Engineer: The target is a YCII-related domain-containing protein: MFLITITIKSDQVPKDQAEELLAKHRAWFKSEFDAGNFKIVGPLKDRGMAGIVIAKADSRQELDAMIAKDAYYPNLATYDVAEFKANLVADDIEGD

The starting minibinder is: NNLDFLTEEQREKVKNIIRRVIADVFEENEKHGLTYDEVLDVARDKIYYYVYKTLGDELTEDEFEALADAMFDEIEAIFDFL

This is the structural model for those sequences.
Amino acid sequence: MFLITITIKSDQVPKDQAEELLAKHRAWFKSEFDAGNFKIVGPLKDRGMAGIVIAKADSRQELDAMIAKDAYYPNLATYDVAEFKANLVADDIEGD
Amino acid sequence: NNLDFLTEEQREKVKNIIRRVIADVFEENEKHGLTYDEVLDVARDKIYYYVYKTLGDELTEDEFEALADAMFDEIEAIFDFL
């Protein structure tokens, strides 16, 4: 399993493209969620313009291919990736 | 939210307001660094400002509130996928 922390570089996003790029970014999350690759997606509450993804991929290379489809890739966001072992997963996780 | 009271011209103005609100939020974050709740607070204030300025003479009070609420719901959904 992978934890991705995505931070949008808001100072590098052209303001006349802000809405369009957010729409594409949202569509990318939806597409990867519907494919079963992204298991949890949501914004960070303590830091604006940032979010997390809990992702399933067979390798880091497969994950990097998913990240490369994001409209902010490669330079309009940062992507901090940590691989982890999901030792305990609750049966009743629900979205907010 | 029933927004059937909007004309086609008013709907185009609404789309342009949404784009401007998002741009203004990015600009505010650039200046100050915002939390998620602050992003939503800025967005709400900007929605009220631009809707009043652009459509205030064209809408009843009830229509204004219904529109502003629907626009905020859309903006919140957009910022929920960061």
């Amino acid at each position: 399993m992978f934890l991705i922390t995505i931070t949008i570089k808001s100072d590098q996003v052209p303001k006349d493209q802000a809405e369009e790029l957010l729409a594409k970014h949202r569509a990318w999350f939806k597409s990867e969620f519907d494919a079963g690759n992204f298991k949890i997606v949501g914004p960070l509450k303590d830091r604006g313009m940032a979010g997390i993804v809990i992702a399933k991929a067979d390798s880091r290379q497969e994950l990097d291919a998913m990240i490369a489809k994001d409209a902010y890739y490669p330079n309009l966001a940062t992507y901090d990736v940590a691989e982890f072992k999901a030792n305990l997963v609750a049966d009743d996780i629900e979205g907010d | 939210n029933n927004l059937d009271f909007l004309t086609e011209e008013q709907r185009e103005k609404v789309k342009n307001i949404i784009r401007r609100v998002i741009a203004d939020v990015f600009e505010e974050n650039e200046k100050h660094g915002l939390t998620y709740d602050e992003v939503l607070d800025v967005a709400r204030d900007k929605i009220y400002y631009y809707v009043y300025k652009t459509l205030g003479d064209e809408l009843t009070e009830d229509e204004f509130e219904a529109l502003a609420d629907a626009m905020f719901d859309e903006i919140e959904a957009i910022f929920d996928f960061l």

Analyst: All structures and binding outcomes here are computed, not measured.

Engineer: The first candidate makes the binder substitutions Ile22Tyr, Phe26Asp and Phe81Trp. What do the old residues touch, and what happens?

Analyst: On the target, Ile22 meets Ala18 and Glu19; Phe26 meets Ser10, Val13, Lys15, Ala18, Leu22 and Met49; and Phe81 meets Arg26 and Phe29. Predicted affinity is far lower, and no reliable pose emerges. Putting a charge into Phe26's largely nonpolar site is a plausible cause, though the substitutions aren't separated.

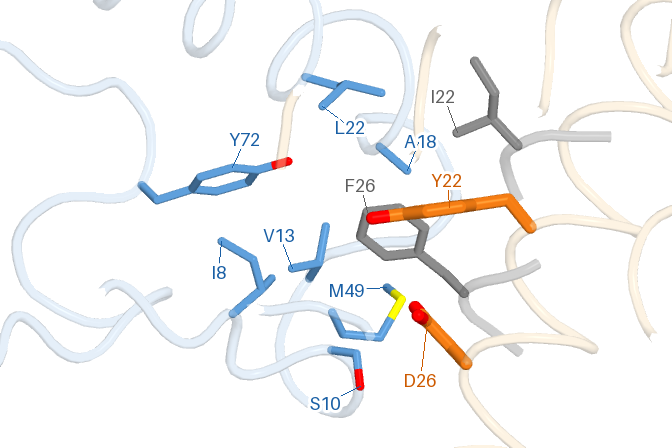
Phe26Asp and Ile22Tyr near target Val13, Ala18, Leu22 and Met49, with old side chains gray, new ones orange and target residues blue. These views use one predicted model apiece and draw its polar contacts as dashes; the text goes by what most predictions agree on, which may be fewer bonds.

Engineer: What about Val25Leu with Asp37Trp? Val25 only grazes target Met49, as Asp37 does target Lys45.

Analyst: The ranking hardly moves, so the baseline stays. Leu25 remains peripheral, while Trp37 leans against Lys45. Contacts gained elsewhere may be offset by binder Phe81 leaving target Phe29.

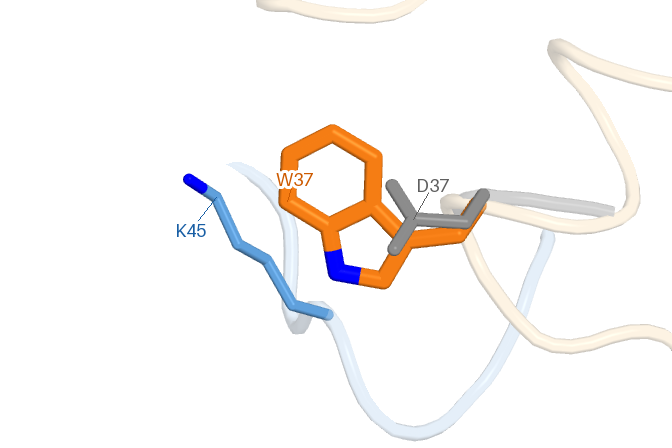
Asp37Trp beside target Lys45.

Engineer: And Glu27Phe with Phe79Leu? Glu27 brushes target Lys15, while Phe79, in helix 3, rests against target Leu22 and Met49.

Analyst: The pair is expected to hurt. Leucine may cover that hydrophobic patch less fully, but there is no dependable pose to confirm it.

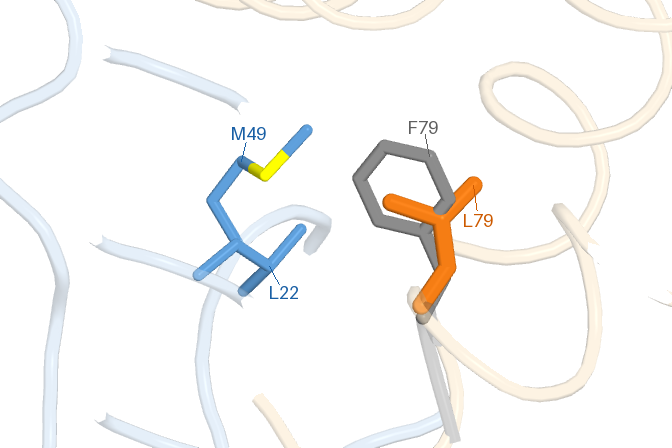
Phe79Leu near target Leu22 and Met49.

Engineer: Next come Ile22Val and Val39Leu. Ile22, in helix 1, contacts target Ala18 and Glu19; Val39, in helix 2, scarcely reaches target Gly48 and Met49.

Analyst: Predicted affinity is higher, and this becomes the baseline. Val22 keeps the same partners, Leu39 settles against Gly48 and Met49, and binder Leu82 gains target Leu22. Leucine's extra reach at 39 probably closes a gap, although either substitution could contribute.

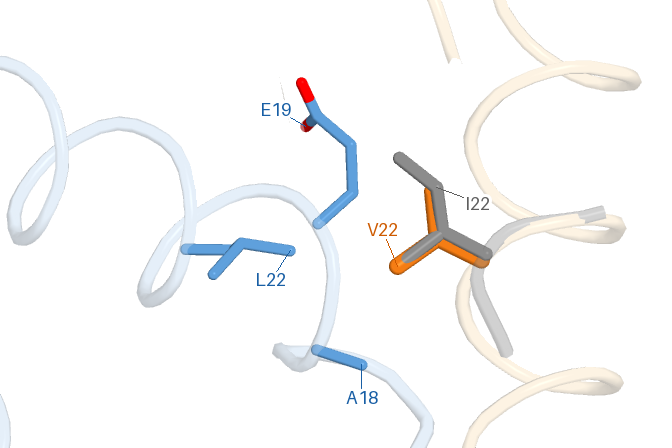
Ile22Val near target Ala18, Glu19 and Leu22.

Engineer: How do Glu30Ala, Glu76Lys and Leu82Ile fare? Glu30 touches target Asp11, and Glu76 has no lasting partner. The terminal Leu82 meets target Leu22, Met49 and Ala50, and its backbone hydrogen-bonds to target His25.

Analyst: They rank about level and are dropped. Ala30 touches target Ser10 and Asp11, and Lys76 stays unengaged. Ile82 trades target Leu22 for Ile8, apparently an even hydrophobic exchange.

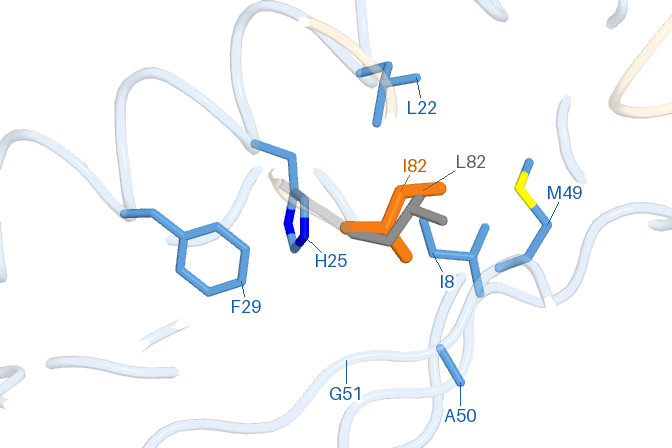
Leu82Ile among target Ile8, Leu22, His25, Met49 and Ala50.

Engineer: Consider Leu34Tyr and Phe81His, both in loops. Leu34 shares a backbone hydrogen bond with target Gly48, and Phe81 lies against target Arg26 and Phe29.

Analyst: This candidate ranks lower. Those contacts all survive, so they don't explain it. Histidine may simply be too polar a partner for Phe29.

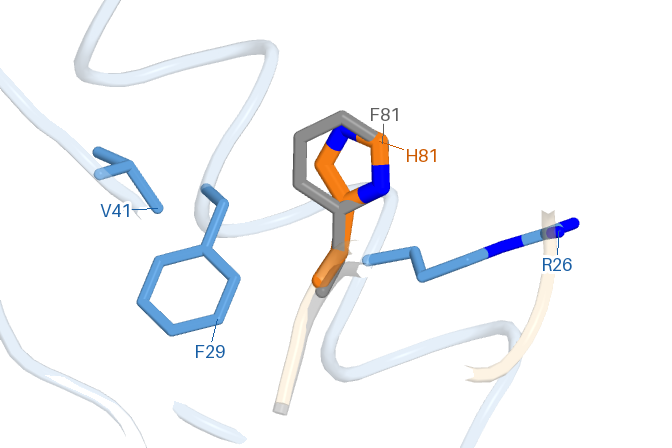
Phe81His near target Arg26, Phe29 and Val41.

Engineer: What if Tyr36Trp accompanies Phe81Tyr and Leu82Gln in that same tail? Tyr36, in helix 2, lies along target Pro43 and Lys45, bonding backbone to backbone with the latter.

Analyst: Together they are predicted to destabilize the complex. Trp36 keeps those contacts, Tyr81's backbone bonds to target His25, and Gln82 bonds to target Met49's backbone. The new hydrogen bonds may not repay the cost of pulling polar groups out of water.

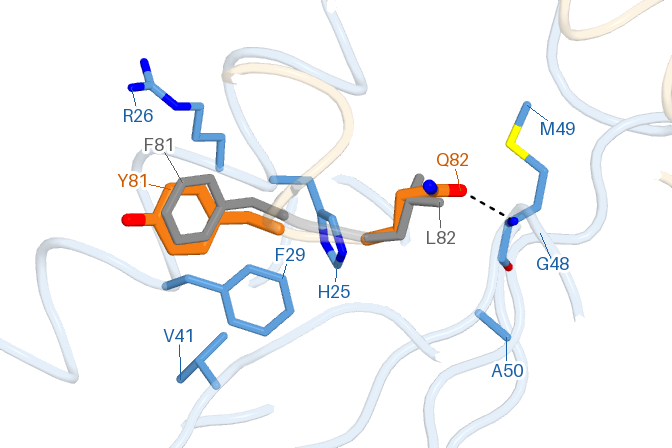
Leu82Gln and Phe81Tyr near target His25, Arg26, Phe29 and Met49.

Engineer: Now Ile18His, Leu39Tyr and Asp80Ile. Ile18 skims target Glu19, Leu39 covers target Gly48 and Met49, and Asp80 grazes target Gly42 and Pro43.

Analyst: The set is computed to be unfavorable. His18 hydrogen-bonds to Glu19, but Tyr39 loses Gly48, and binder Phe26, Phe79 and Leu82 also lose interactions. The bulky tyrosine may shift the surrounding interface.

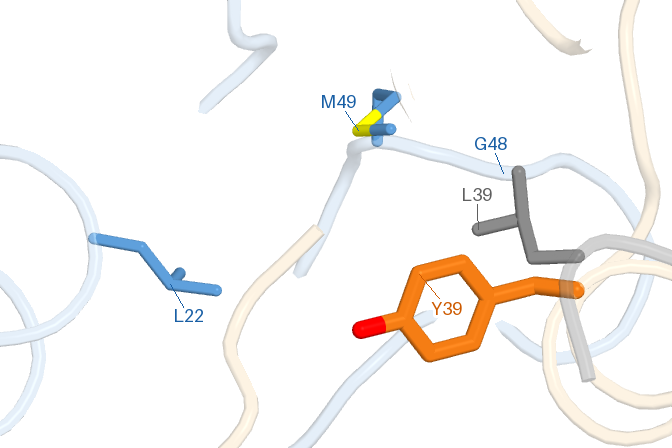
Leu39Tyr near target Leu22, Gly48 and Met49.

Engineer: What does Ile78Ala do alone? Ile78 sits in helix 3, against target Leu22.

Analyst: It is expected to help, and joins the baseline. Ala78 still touches Leu22, though binder Phe26 and Leu82 no longer do, and binder Glu74 gains a salt bridge with target Arg26. The smaller side chain probably makes room for that pairing.

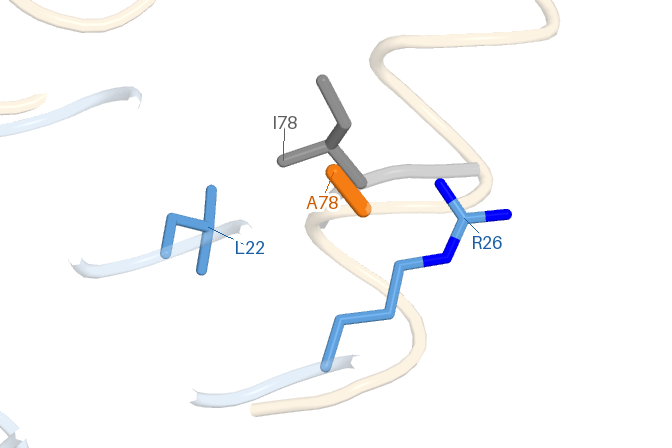
Ile78Ala beside target Leu22 and Arg26.

Engineer: And Glu76Lys with Leu82Val? Glu76 still lacks a steady partner; Leu82 touches target Met49 and bonds to target His25.

Analyst: Predicted affinity is about the same, so neither is kept. Lys76 stays free, while Val82 adds target Ile8, Pro43 and Ala50. Losing the binder's Glu74 salt bridge may cancel that gain.

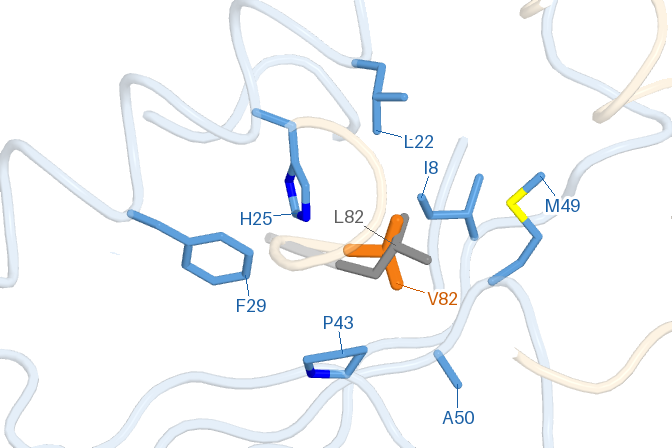
Leu82Val among target Ile8, His25, Pro43, Met49 and Ala50.

Engineer: Take Phe26Met and Asn29His in helix 1. Phe26 contacts target Ser10, Val13, Lys15, Ala18 and Met49; Asn29 hydrogen-bonds to that Ser10 and touches Met49.

Analyst: The computed effect is neutral, and the baseline stands. Met26 retains Val13, Ala18 and Met49, suggesting that a flexible hydrophobe can partly replace the ring. His29 bonds to target Gly48's backbone instead of Ser10, and the binder's Glu74 bridge disappears.

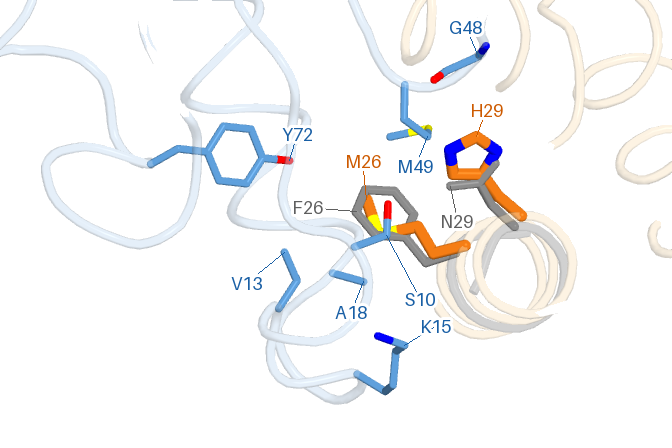
Phe26Met and Asn29His near target Ser10, Val13, Ala18, Gly48 and Met49.

Engineer: What about Ala78Lys, where alanine touches target Leu22?

Analyst: It ranks far lower. Lys78 keeps Leu22 and forms a salt bridge with target Glu19, but binder Glu74 loses target Arg26, and binder Phe81's backbone loses target His25. A long, positive side chain probably crowds or repels Arg26.

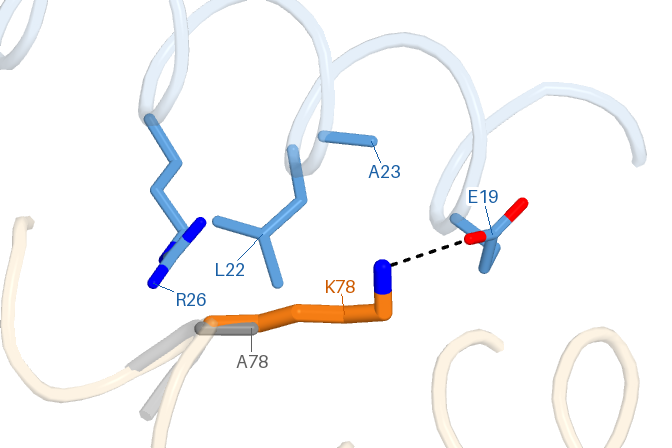
Ala78Lys near target Glu19, Leu22 and Arg26.

Engineer: Next are Asn29His, Met71Leu and Leu82Val. Asn29 bonds to target Ser10 and Leu82 to target His25, and both touch target Met49. Met71, in helix 3, has no persistent contact.

Analyst: The combination is predicted to stabilize the complex and becomes the baseline. His29 bonds to target Gly48's backbone and nestles against Gly48 and Met49, while Leu71 and Val82 have no steady partners. His29 may secure that target loop, but it and Val82 each appear in earlier neutral candidates, so the credit is unresolved.

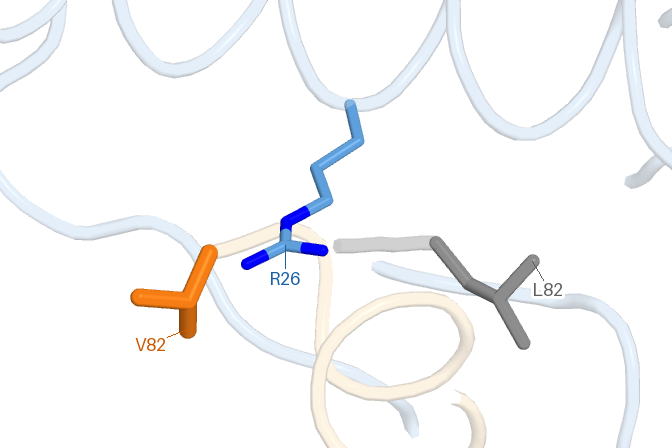
Leu82Val with target Arg26, the old binder overlaid on the new pose.

Engineer: How does Phe81Leu fare, with Phe81 now touching target Phe29?

Analyst: It ranks about equal and isn't adopted. Leu81 reaches target Arg26, Phe29 and Val41, so a nonpolar side chain seems sufficient without a ring.

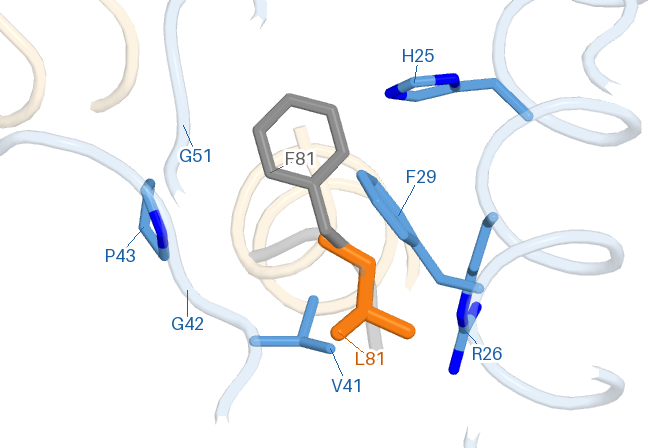
Phe81Leu near target Arg26, Phe29 and Val41.

Engineer: Suppose Phe81Leu comes with Arg19Ile and Leu39Arg. Arg19 rests on target Glu19, and Leu39 on target Gly48 and Met49.

Analyst: Predicted affinity barely changes, and the baseline holds. Ile19 keeps Glu19, while Leu81 extends toward target Val41, Ile52 and Val53. Arg39 loses Gly48, as does binder Leu34's backbone, so gains at the tail may balance losses along the loop.

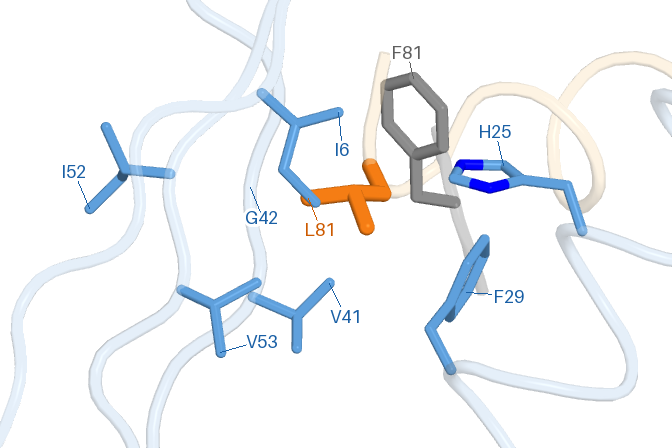
Phe81Leu among target His25, Phe29, Val41, Ile52 and Val53.

Engineer: And Tyr36Glu with Phe81Trp? Tyr36 lies on target Pro43 and Lys45, and Phe81 on target Phe29.

Analyst: They are expected to hurt. Yet Glu36 adds a salt bridge with Lys45, and Trp81 spreads to target Ile6, His25 and Val41, among others. The contacts don't explain the decline; losing tyrosine's broad face or accommodating tryptophan might.

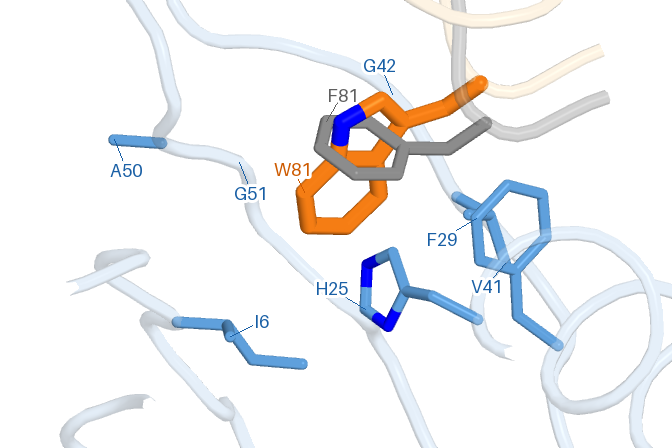
Phe81Trp among target Ile6, His25, Phe29 and Val41.

Engineer: What of Thr35Ser and Val82Ile? Thr35, in a loop, touches target Asp46, and Val82 has no regular partner.

Analyst: The ranking is essentially unchanged, and neither carries forward. Ser35 keeps Asp46. Ile82 meets target Ile8, Leu22, Met49 and Ala50, and its backbone bonds to target His25, so extra terminal contact seems to add little.

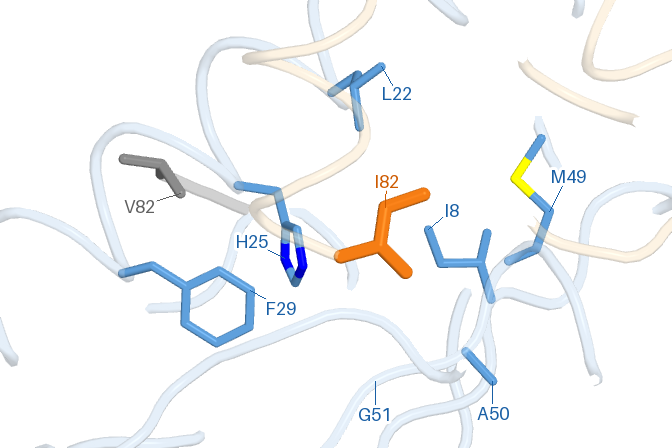
Val82Ile near target Ile8, Leu22, His25 and Met49, the old binder overlaid on the new pose.

Engineer: How about Glu30Lys with Leu39Gln? Glu30 touches target Asp11 and forms a salt bridge with target Lys15; Leu39 covers target Gly48 and Met49.

Analyst: Predicted affinity is lower. Gln39 adds a bond to Met49's backbone, but Lys30 loses the bridge and binder His29 loses its bond to Gly48. Charge reversal near Lys15 and a disturbed loop contact could both contribute.

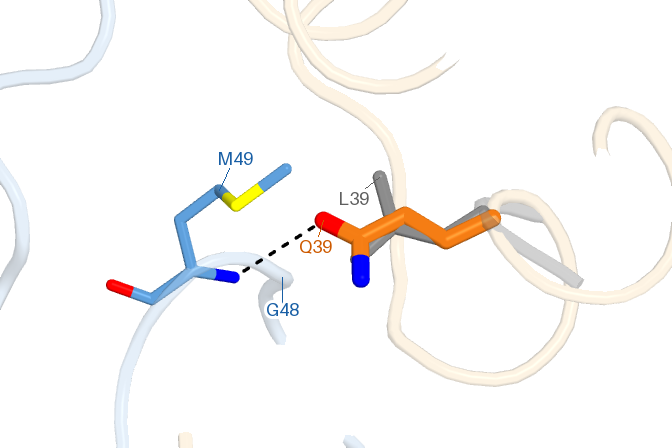
Leu39Gln beside target Gly48 and Met49.

Engineer: Which design ranks highest overall?

Analyst: The one carrying Ile22Val, Asn29His, Val39Leu, Met71Leu, Ile78Ala and Leu82Val. It ranks far above the start, with a confidently predicted interface: NNLDFLTEEQREKVKNIIRRVVADVFEEHEKHGLTYDELLDVARDKIYYYVYKTLGDELTEDEFEALADALFDEIEAAFDFV

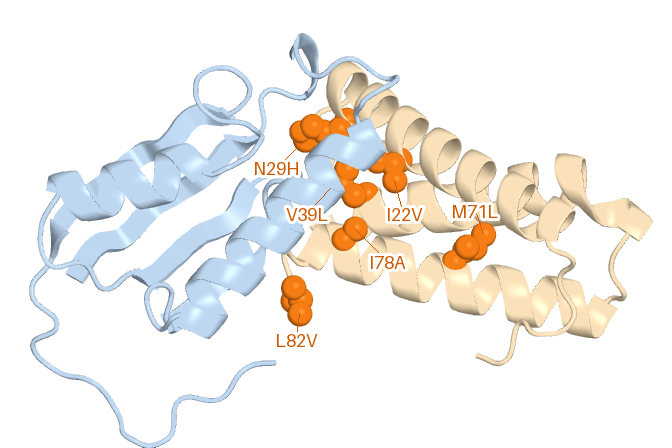
The final complex, with the target pale blue, the binder pale orange and side chains that differ from the start as orange spheres.

Engineer: What does this target want from a binder?

Analyst: The predictions favor nonpolar coverage around target Ala18, Leu22 and Met49, supplied by binder Val22, Phe26, Leu39 and Phe79, plus phenylalanine or leucine at binder position 81 against target Phe29. Binder His29, Leu34 and Tyr36 hydrogen-bond to the target's loop backbone at Gly48 and Lys45. Acidic binder residues Glu30, Asp37 and Glu74 pair with target Lys15, Lys45 and Arg26, respectively.

The clearest preference is for a small residue at binder position 78, where alanine ranks above isoleucine and lysine far below alanine. Less certainly, since they come only in combinations, the predictions disfavor binder Asp26, Lys30, Leu79 and Gln82, tyrosine or glutamine at 39, replacing Tyr36, and histidine, tyrosine or tryptophan at 81. Added contacts alone don't reliably raise predicted affinity, especially when existing ones are lost.